# A nanobody against a Bacillota glutaredoxin-domain protein

This site on a glutaredoxin domain-containing protein from Bacillota mixes acidic side chains with oily ones. A binder has to cover the oily groups without stripping water from a charge and leaving it unpartnered. All structures and outcomes here are computed rather than measured, so every statement about binding is a prediction.

Target sequence: MKLIMYGTEICPDCVKAKEALMNSKDIELDYRNITDNTATLKEFLSYRDHDELFTQVKEDGRIGIPFFILEDGTKTLEISDFILLDTIEDDNTKNSCSIDGKGHC

Starting nanobody: QVQLQESGGGLVQAGGSLRLSCAASGSTVKLVRHGWYRQAPGKEREFVAGINIRSNTNYADSVKGRFTISRDNDTVYLQMNSLKPEDTAVYYCAARSAYNYSPGGGFAYWGQGTQVTVSS

A model of the two together, with the target as the first chain:
């Protein structure tokens, strides 16, 4: 599955998500680092500014990363919505991909 | 708004099987996570099984090897085999879209529940 991820190396949640995705055999990752250049940042902001997915993110004062776009166009902020839970080796019934559930990004 | 409806509950003898279904209606929003929960009288609601948009699954330890969650588009199933009296509960279907994200990973939509009774 081809997957777009917007994130940055200074975000711990993004680092963990990137590692999990690079270790998944079924994922072809197109990683877009929003701190590499303004063009990539503007791409991310065009989603963040207009998509209802980010309504709560903006109210909470968060950036909204990591942000994922699946091959079928599905957008999500949660890696557990599409990644194999067993490959992350997190079989906690609460949240299999959450770092702390209180993300600063 | 999304409405979830469970079906397939009933009375069954110990060692028997039931298949629960959960159908969604009333919205075009894509559901990305589904779960089955159960609540026995006097107990807290507990997690049973979950499934994501790519059909990755997880199970409570108490049902591993006996229950199987599956999905067909927006319909989710729970195949329950080798049923025991302690499986007696009201079973609830739960779901969320990507737009229902909340810290802590809660579900936004809940069904009315279906009774499963396992007699000895």

Residues are numbered sequentially along each chain, without an antibody numbering scheme. Every swap is in the binder, and each mutant is built on and compared with the reference, the highest-ranking design up to that point.

## The target's D81 and the surrounding surface

What does R96W do to CDR3, where the binder's R96 forms a salt bridge with the target's D81? The mutant ranks far lower, and no reliable binding position emerges for it. Tryptophan is bulky and uncharged, so it probably crowds the site while depriving D81 of a positive partner.

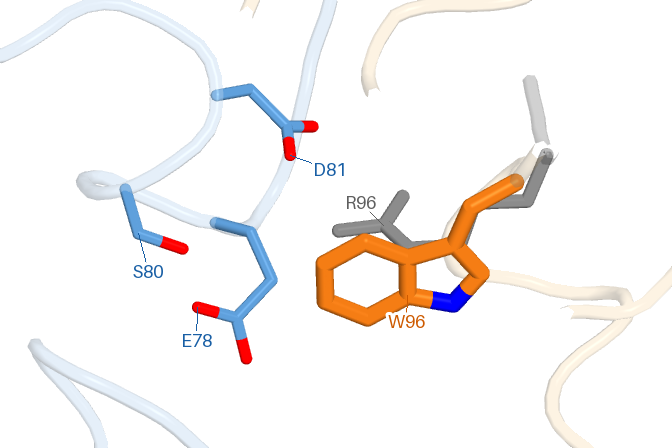
R96W laid onto the reference pose near the target's E78, S80 and D81, with the old side chain gray, the new one orange and target residues blue. The close-ups each come from a single predicted structure, whose polar contacts are dashed; only those that persist from model to model count as bonds in the text.

How do I53P, R54Y and G104N fare together? The binder's I53 touches the target's T74 and F82 and makes a backbone-to-backbone hydrogen bond with D81. Binder R54 rests against target M1 and F82, while G104 has no regular partner. The combination ranks far lower, with its placement uncertain. Proline lacks a backbone NH and restricts the loop, which makes it a suspect, but the swaps cannot be judged separately.

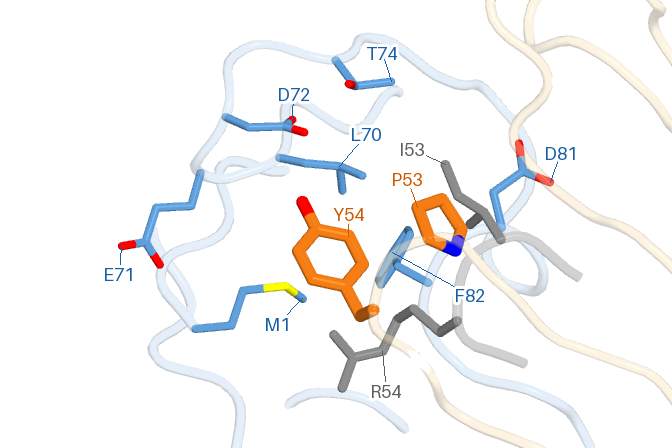
R54Y and I53P near the target's M1, T74, D81 and F82.

What follows from Y99W, P103I and G104V? The binder's Y99 hydrogen-bonds to the target's D51 and leans on E52 and L53; the other two positions make no lasting contact. This mutant ranks lower and cannot be placed reliably. Losing the tyrosine hydroxyl may matter, as may reshaping CDR3 by replacing a proline and a glycine.

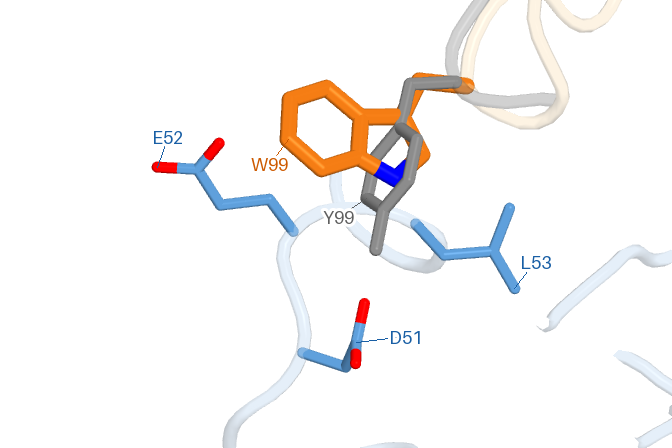
Y99W beside the target's D51, E52 and L53.

How does the site respond to N52D, R54K and G104E? The binder's N52 hydrogen-bonds to the backbone of target S80 and lies against D81 and F82. Binder R54 covers target M1 and F82, and G104 is free. The ranking falls far below the reference, and no dependable complex appears. Two added acids could be repelled by this acidic surface, especially the one beside D81, though neither is tested alone.

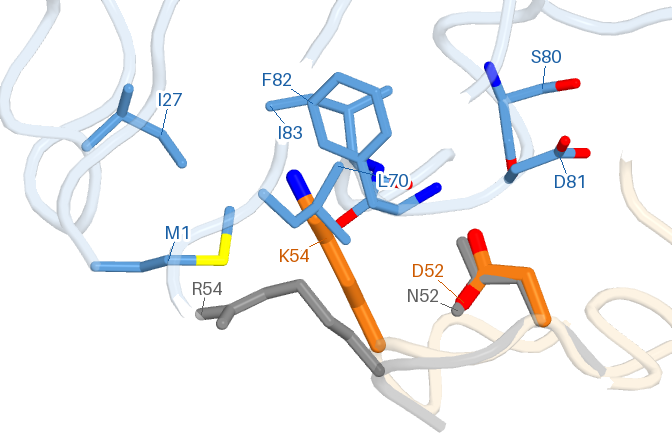
R54K and N52D laid onto the reference pose near the target's M1, S80, D81 and F82.

## The CDR3 edge and the target's S80 to F82 stretch

What happens with Y101V, given that the binder's Y101 lies against the target's E78? The mutant ranks about level, so the reference stays. The nanobody repositions and the valine meets target Q56, while binder R33 stops nestling against D81 and binder I53 leaves T74. The ring at position 101 appears dispensable.

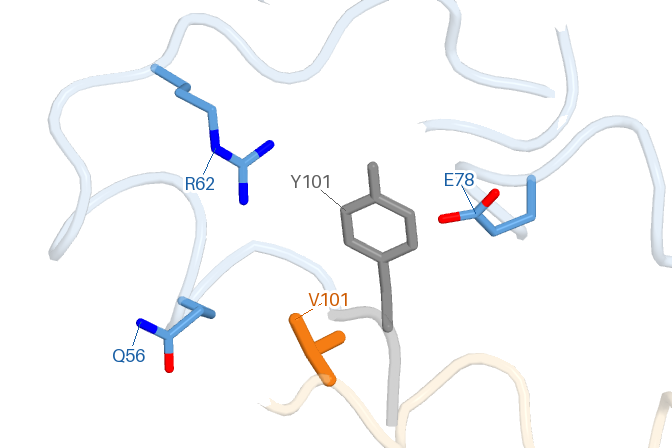
Y101V among the target's Q56, R62 and E78.

Where do V32F, R33N and G105N lead? In CDR1, V32 touches the target's D81, while R33 forms a salt bridge with it and hydrogen-bonds to target S80. Binder G105 has no stable contact. The mutant ranks far lower, leaving the geometry unresolved. It removes a positive charge and adds a large ring near D81, and either could be responsible.

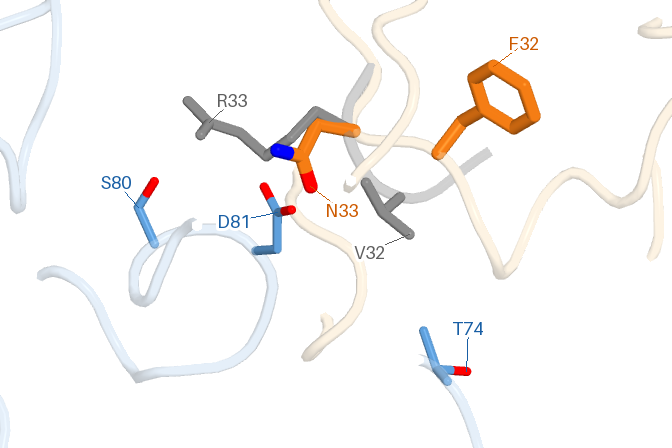
R33N and V32F laid onto the reference pose near the target's T74, S80 and D81.

What about N52S, R54E and Y99K? The old side chains meet the target at S80 to F82, at M1 and F82, and at D51 to L53, respectively. This set ranks lower, without a trustworthy pose. Three contact points change at once, so the cost cannot be pinned on any one.

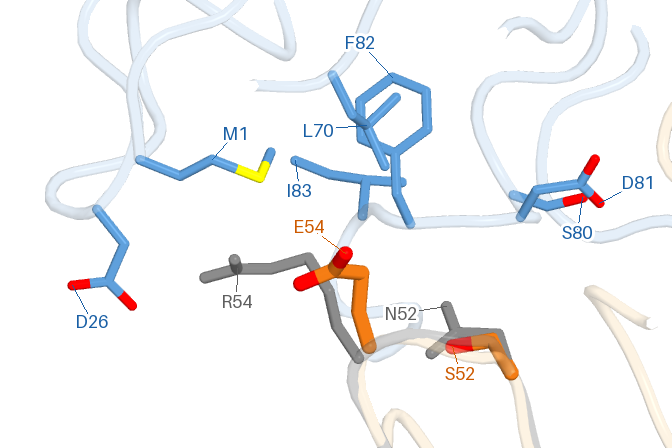
R54E and N52S laid onto the reference pose near the target's M1, S80, D81 and F82.

How does N52K do alone, replacing the asparagine that bonds to the target's S80 backbone beside D81 and F82? It ranks far lower, and the modelled complex becomes uncertain. A positive charge near an aspartate is evidently not enough. The position probably needs asparagine's particular reach and neutral amide, which the aspartate and serine in earlier mutants also lack.

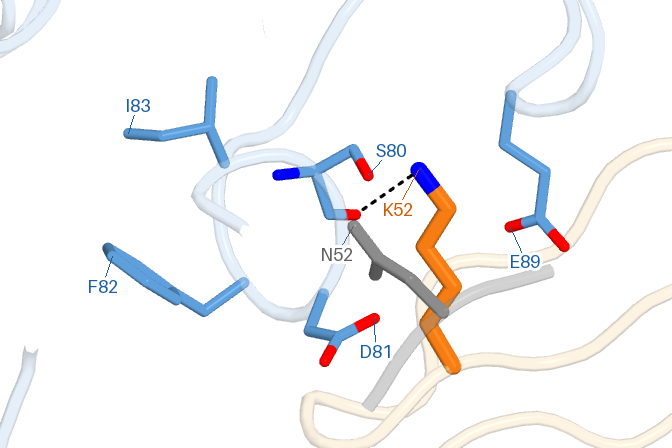
N52K near the target's S80, D81, F82 and I83.

## The target's M1 and F82 patch and its D51 to L53 loop

What does R54W change, where the binder's arginine lies across the target's M1 and F82? The mutant ranks higher and becomes the reference. Tryptophan keeps both neighbours and also reaches target I27, L70 and I83. Binder I53 now touches target L70, and binder N56 gains a hydrogen bond to the F82 backbone. A broad ring likely covers this oily patch better than a charged chain can. The earlier tyrosine here came with other swaps, so it says little about rings in general.

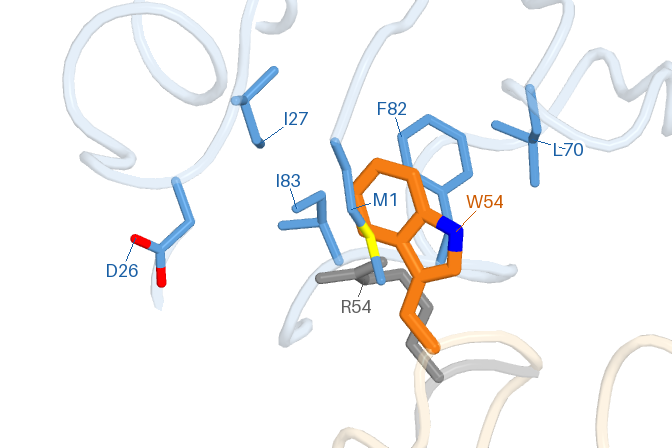
R54W among the target's M1, I27, L70, F82 and I83.

What comes of R33F, I53A and N56Q? The binder's R33 contacts the target's S80 and D81. Binder I53 touches target L70, T74 and F82 and pairs with the D81 backbone, while binder N56 bonds to the F82 backbone and touches L84. The mutant ranks far lower and has no convincing docked position. As in the mutant carrying R33N, an arginine beside D81 is gone, but lost bulk at 53 or a longer amide at 56 could also contribute.

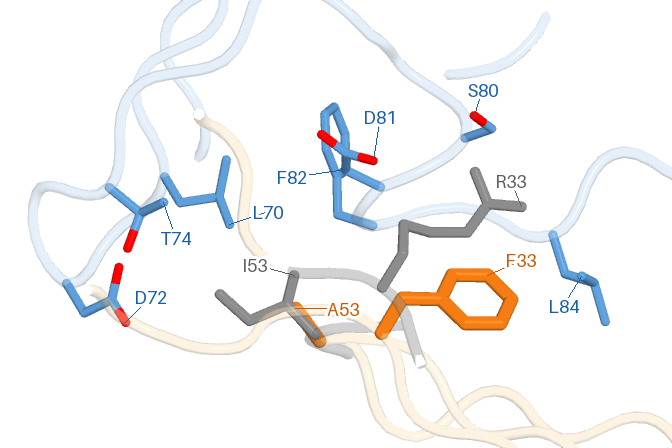
R33F and I53A near the target's L70, T74, S80, D81 and F82.

What is the effect of V29Y, at a CDR1 position with no consistent hold on the target? This swap ranks higher and joins W54 in the reference. The tyrosine hydrogen-bonds to target E52, and binder Y99 now also rests against target D51. Its length and hydroxyl plausibly let it engage an acid that valine cannot.

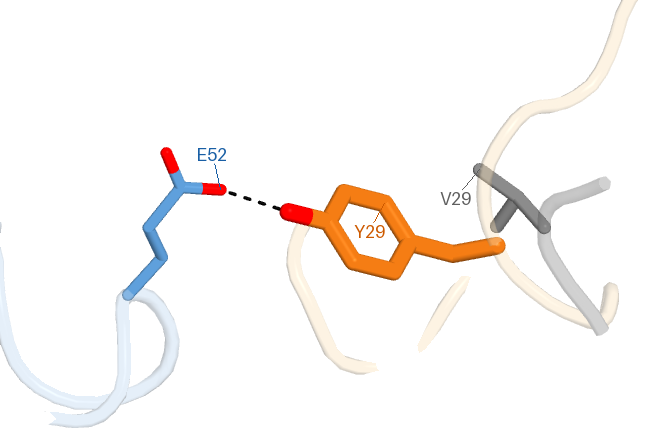
V29Y beside the target's E52.

What happens when Y29V and W54R restore the original residues, alongside N58L? Binder Y29 bonds to target E52, W54 covers the oily patch, and N58 touches target L85. The mutant ranks far lower. The E52 bond disappears, the arginine covers only M1 and F82, and binder N56 loses its backbone bond. The leucine meets target L85 and T87, and binder K30 gains a hydrogen bond to T74, but these apparently cannot make up for the two reversals.

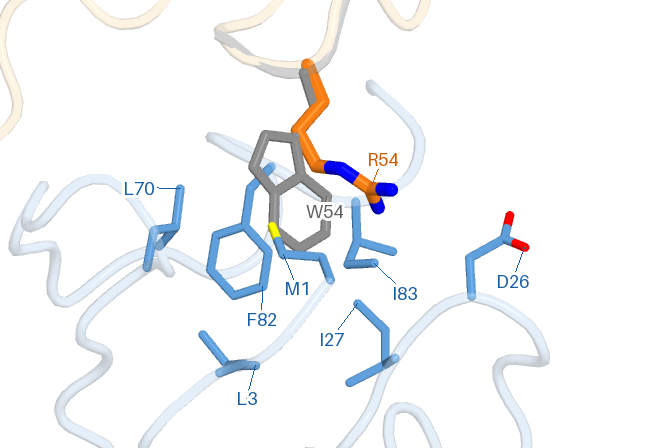
W54R among the target's M1, I27, L70, F82 and I83.

How do K30W, V32N and Y99V compare with the reference? The binder's K30 forms a salt bridge with target D72, V32 touches target D81, and Y99 holds the target's D51 to L53 loop. Together they rank far lower, with no clear binding arrangement. Losing both a charge pair and the tyrosine's hydrogen bond is a plausible cause, though their shares are unknown.

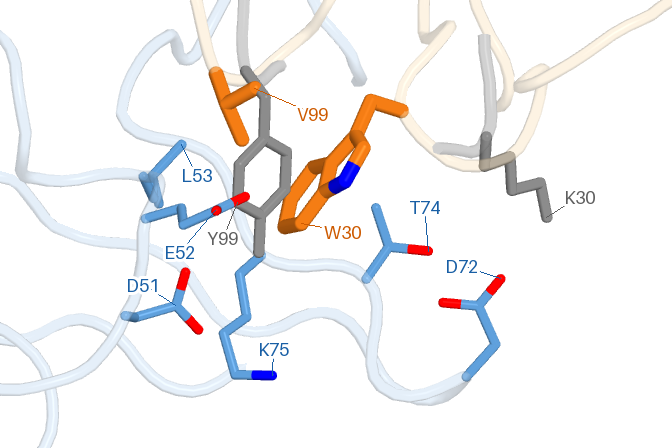
Y99V and K30W laid onto the reference pose near the target's D51, E52, L53 and D72.

## The rim and the CDR2 face

What does N58W bring, in place of the asparagine touching the target's L85? It ranks lower. The nanobody moves, the tryptophan settles on target L84, and binder N56 loses its hydrogen bond to the F82 backbone. In this setting, the new oily contact may not repay that loss.

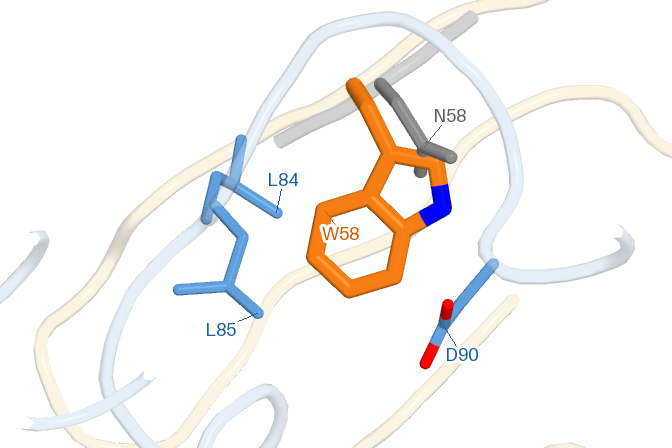
N58W near the target's L84, L85 and D90.

How does Y29T fare, exchanging the tyrosine bonded to target E52 for another hydroxyl-bearing residue? The ranking is lower. Threonine finds no lasting partner, just as valine found none, which suggests that the hydroxyl needs a long side chain to deliver it.

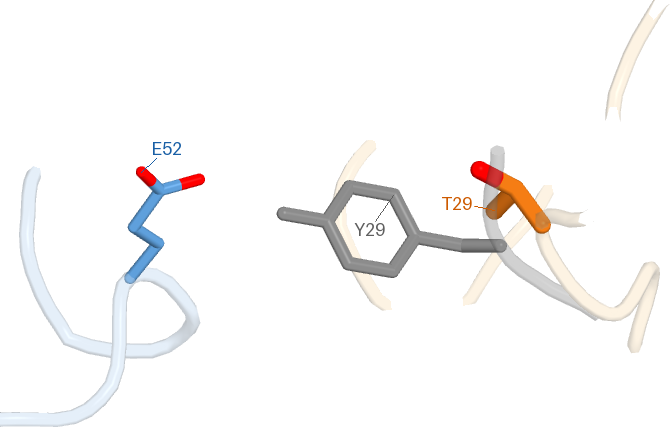
Y29T beside the target's E52.

What does G104L do at a CDR3 position without a regular target contact? The ranking is essentially unchanged, and the swap is not kept. The binder adjusts its position, but leucine also stays unengaged. Glycine therefore seems unnecessary here, hinting that earlier mutants involving this position suffered mainly from their other swaps.

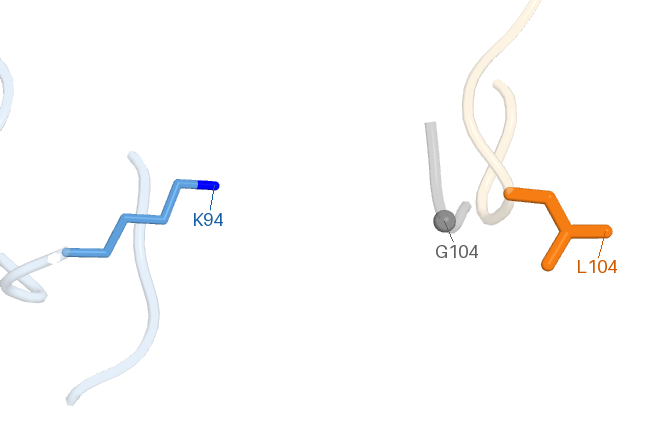
G104L near the target's K94.

And H34M, where the CDR1 histidine likewise has no persistent partner? It ranks about the same, leaving the reference in place. The modelled orientation changes, but methionine makes no lasting contact either, so it probably has little to offer the interface.

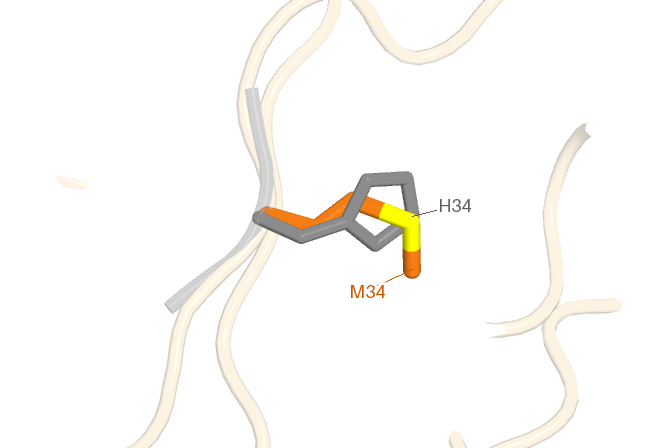
H34M, with no target residue close enough to be drawn.

What results from combining N56K, N58W and N100D? Binder N56 bonds to the target's F82 backbone, N58 touches target L85, and N100 has no fixed partner. The mutant ranks higher, and all three swaps enter the reference. The nanobody reseats, with both K56 and W58 against target L84, the old backbone bond gone and D100 unengaged. Since N58W alone ranks lower, the gain depends on one or both of its companions. Lysine's long hydrocarbon stem may help cover L84, but the contacts do not settle the cause.

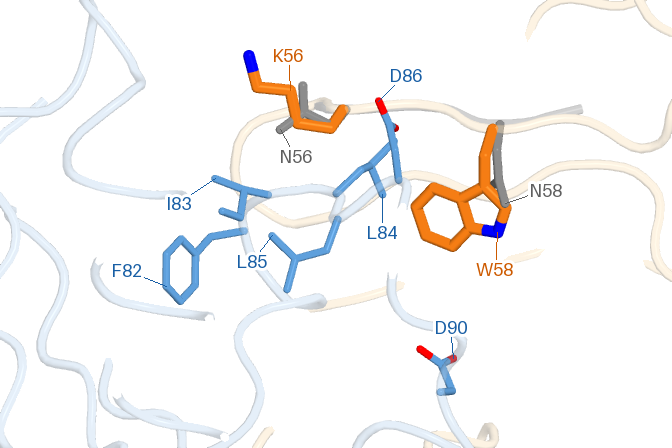
N56K and N58W near the target's F82, L84, L85 and D86.

What does I53T do, where the binder's isoleucine touches target T74 and F82 and pairs with the D81 backbone? The mutant ranks on a par with the reference and is not adopted. Threonine loses T74 but keeps F82 and the backbone bond. Those may be what matters most here, with threonine's branched shape standing in for isoleucine's.

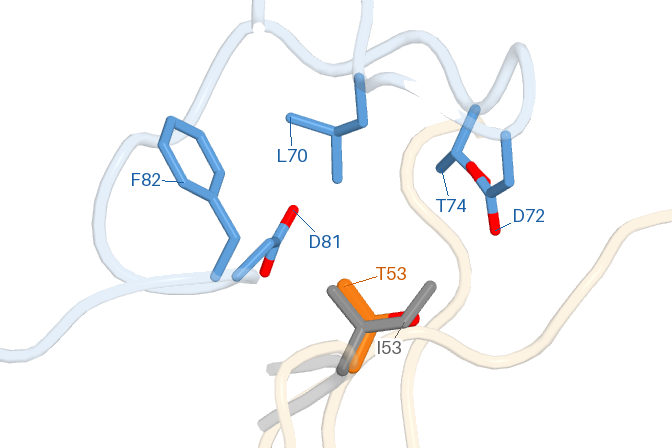
I53T near the target's T74, D81 and F82.

## What this target wants

The best design carries V29Y, R54W, N56K, N58W and N100D. It ranks far higher than the start, and its interface is predicted with confidence.

Final nanobody: QVQLQESGGGLVQAGGSLRLSCAASGSTYKLVRHGWYRQAPGKEREFVAGINIWSKTWYADSVKGRFTISRDNDTVYLQMNSLKPEDTAVYYCAARSAYDYSPGGGFAYWGQGTQVTVSS

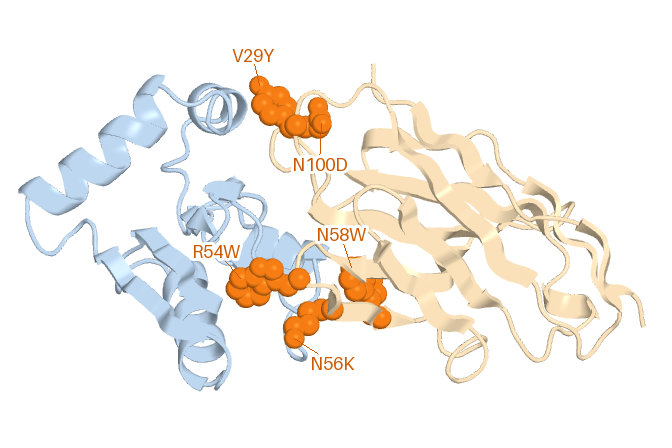
The final complex, with the target pale blue, the binder pale orange and side chains that differ from the start as orange spheres.

The predictions favor a centre built around the target's D81, with salt bridges from binder R33 and R96, a small neutral amide at 52 and a backbone hydrogen bond from 53, where isoleucine or threonine serves. Single swaps support R96 and N52, while the case for R33 rests on combined swaps.

Around that centre, they favor tryptophan at binder position 54 over the target's M1, I27, L70, F82 and I83, and tyrosine at 29 reaching target E52. Binder Y99 on the target's D51 to L53 loop and K30 opposite D72 look worth keeping, though neither is tested alone. Binder K56 and W58 cover target L84 and are supported only as a set with D100. Binder positions 34, 101 and 104 tolerate the single swaps tried, without benefit.

The predictions argue against removing D81's positive partners, putting lysine at 52, shortening the side chain at 29, or adding tryptophan at 58 on its own.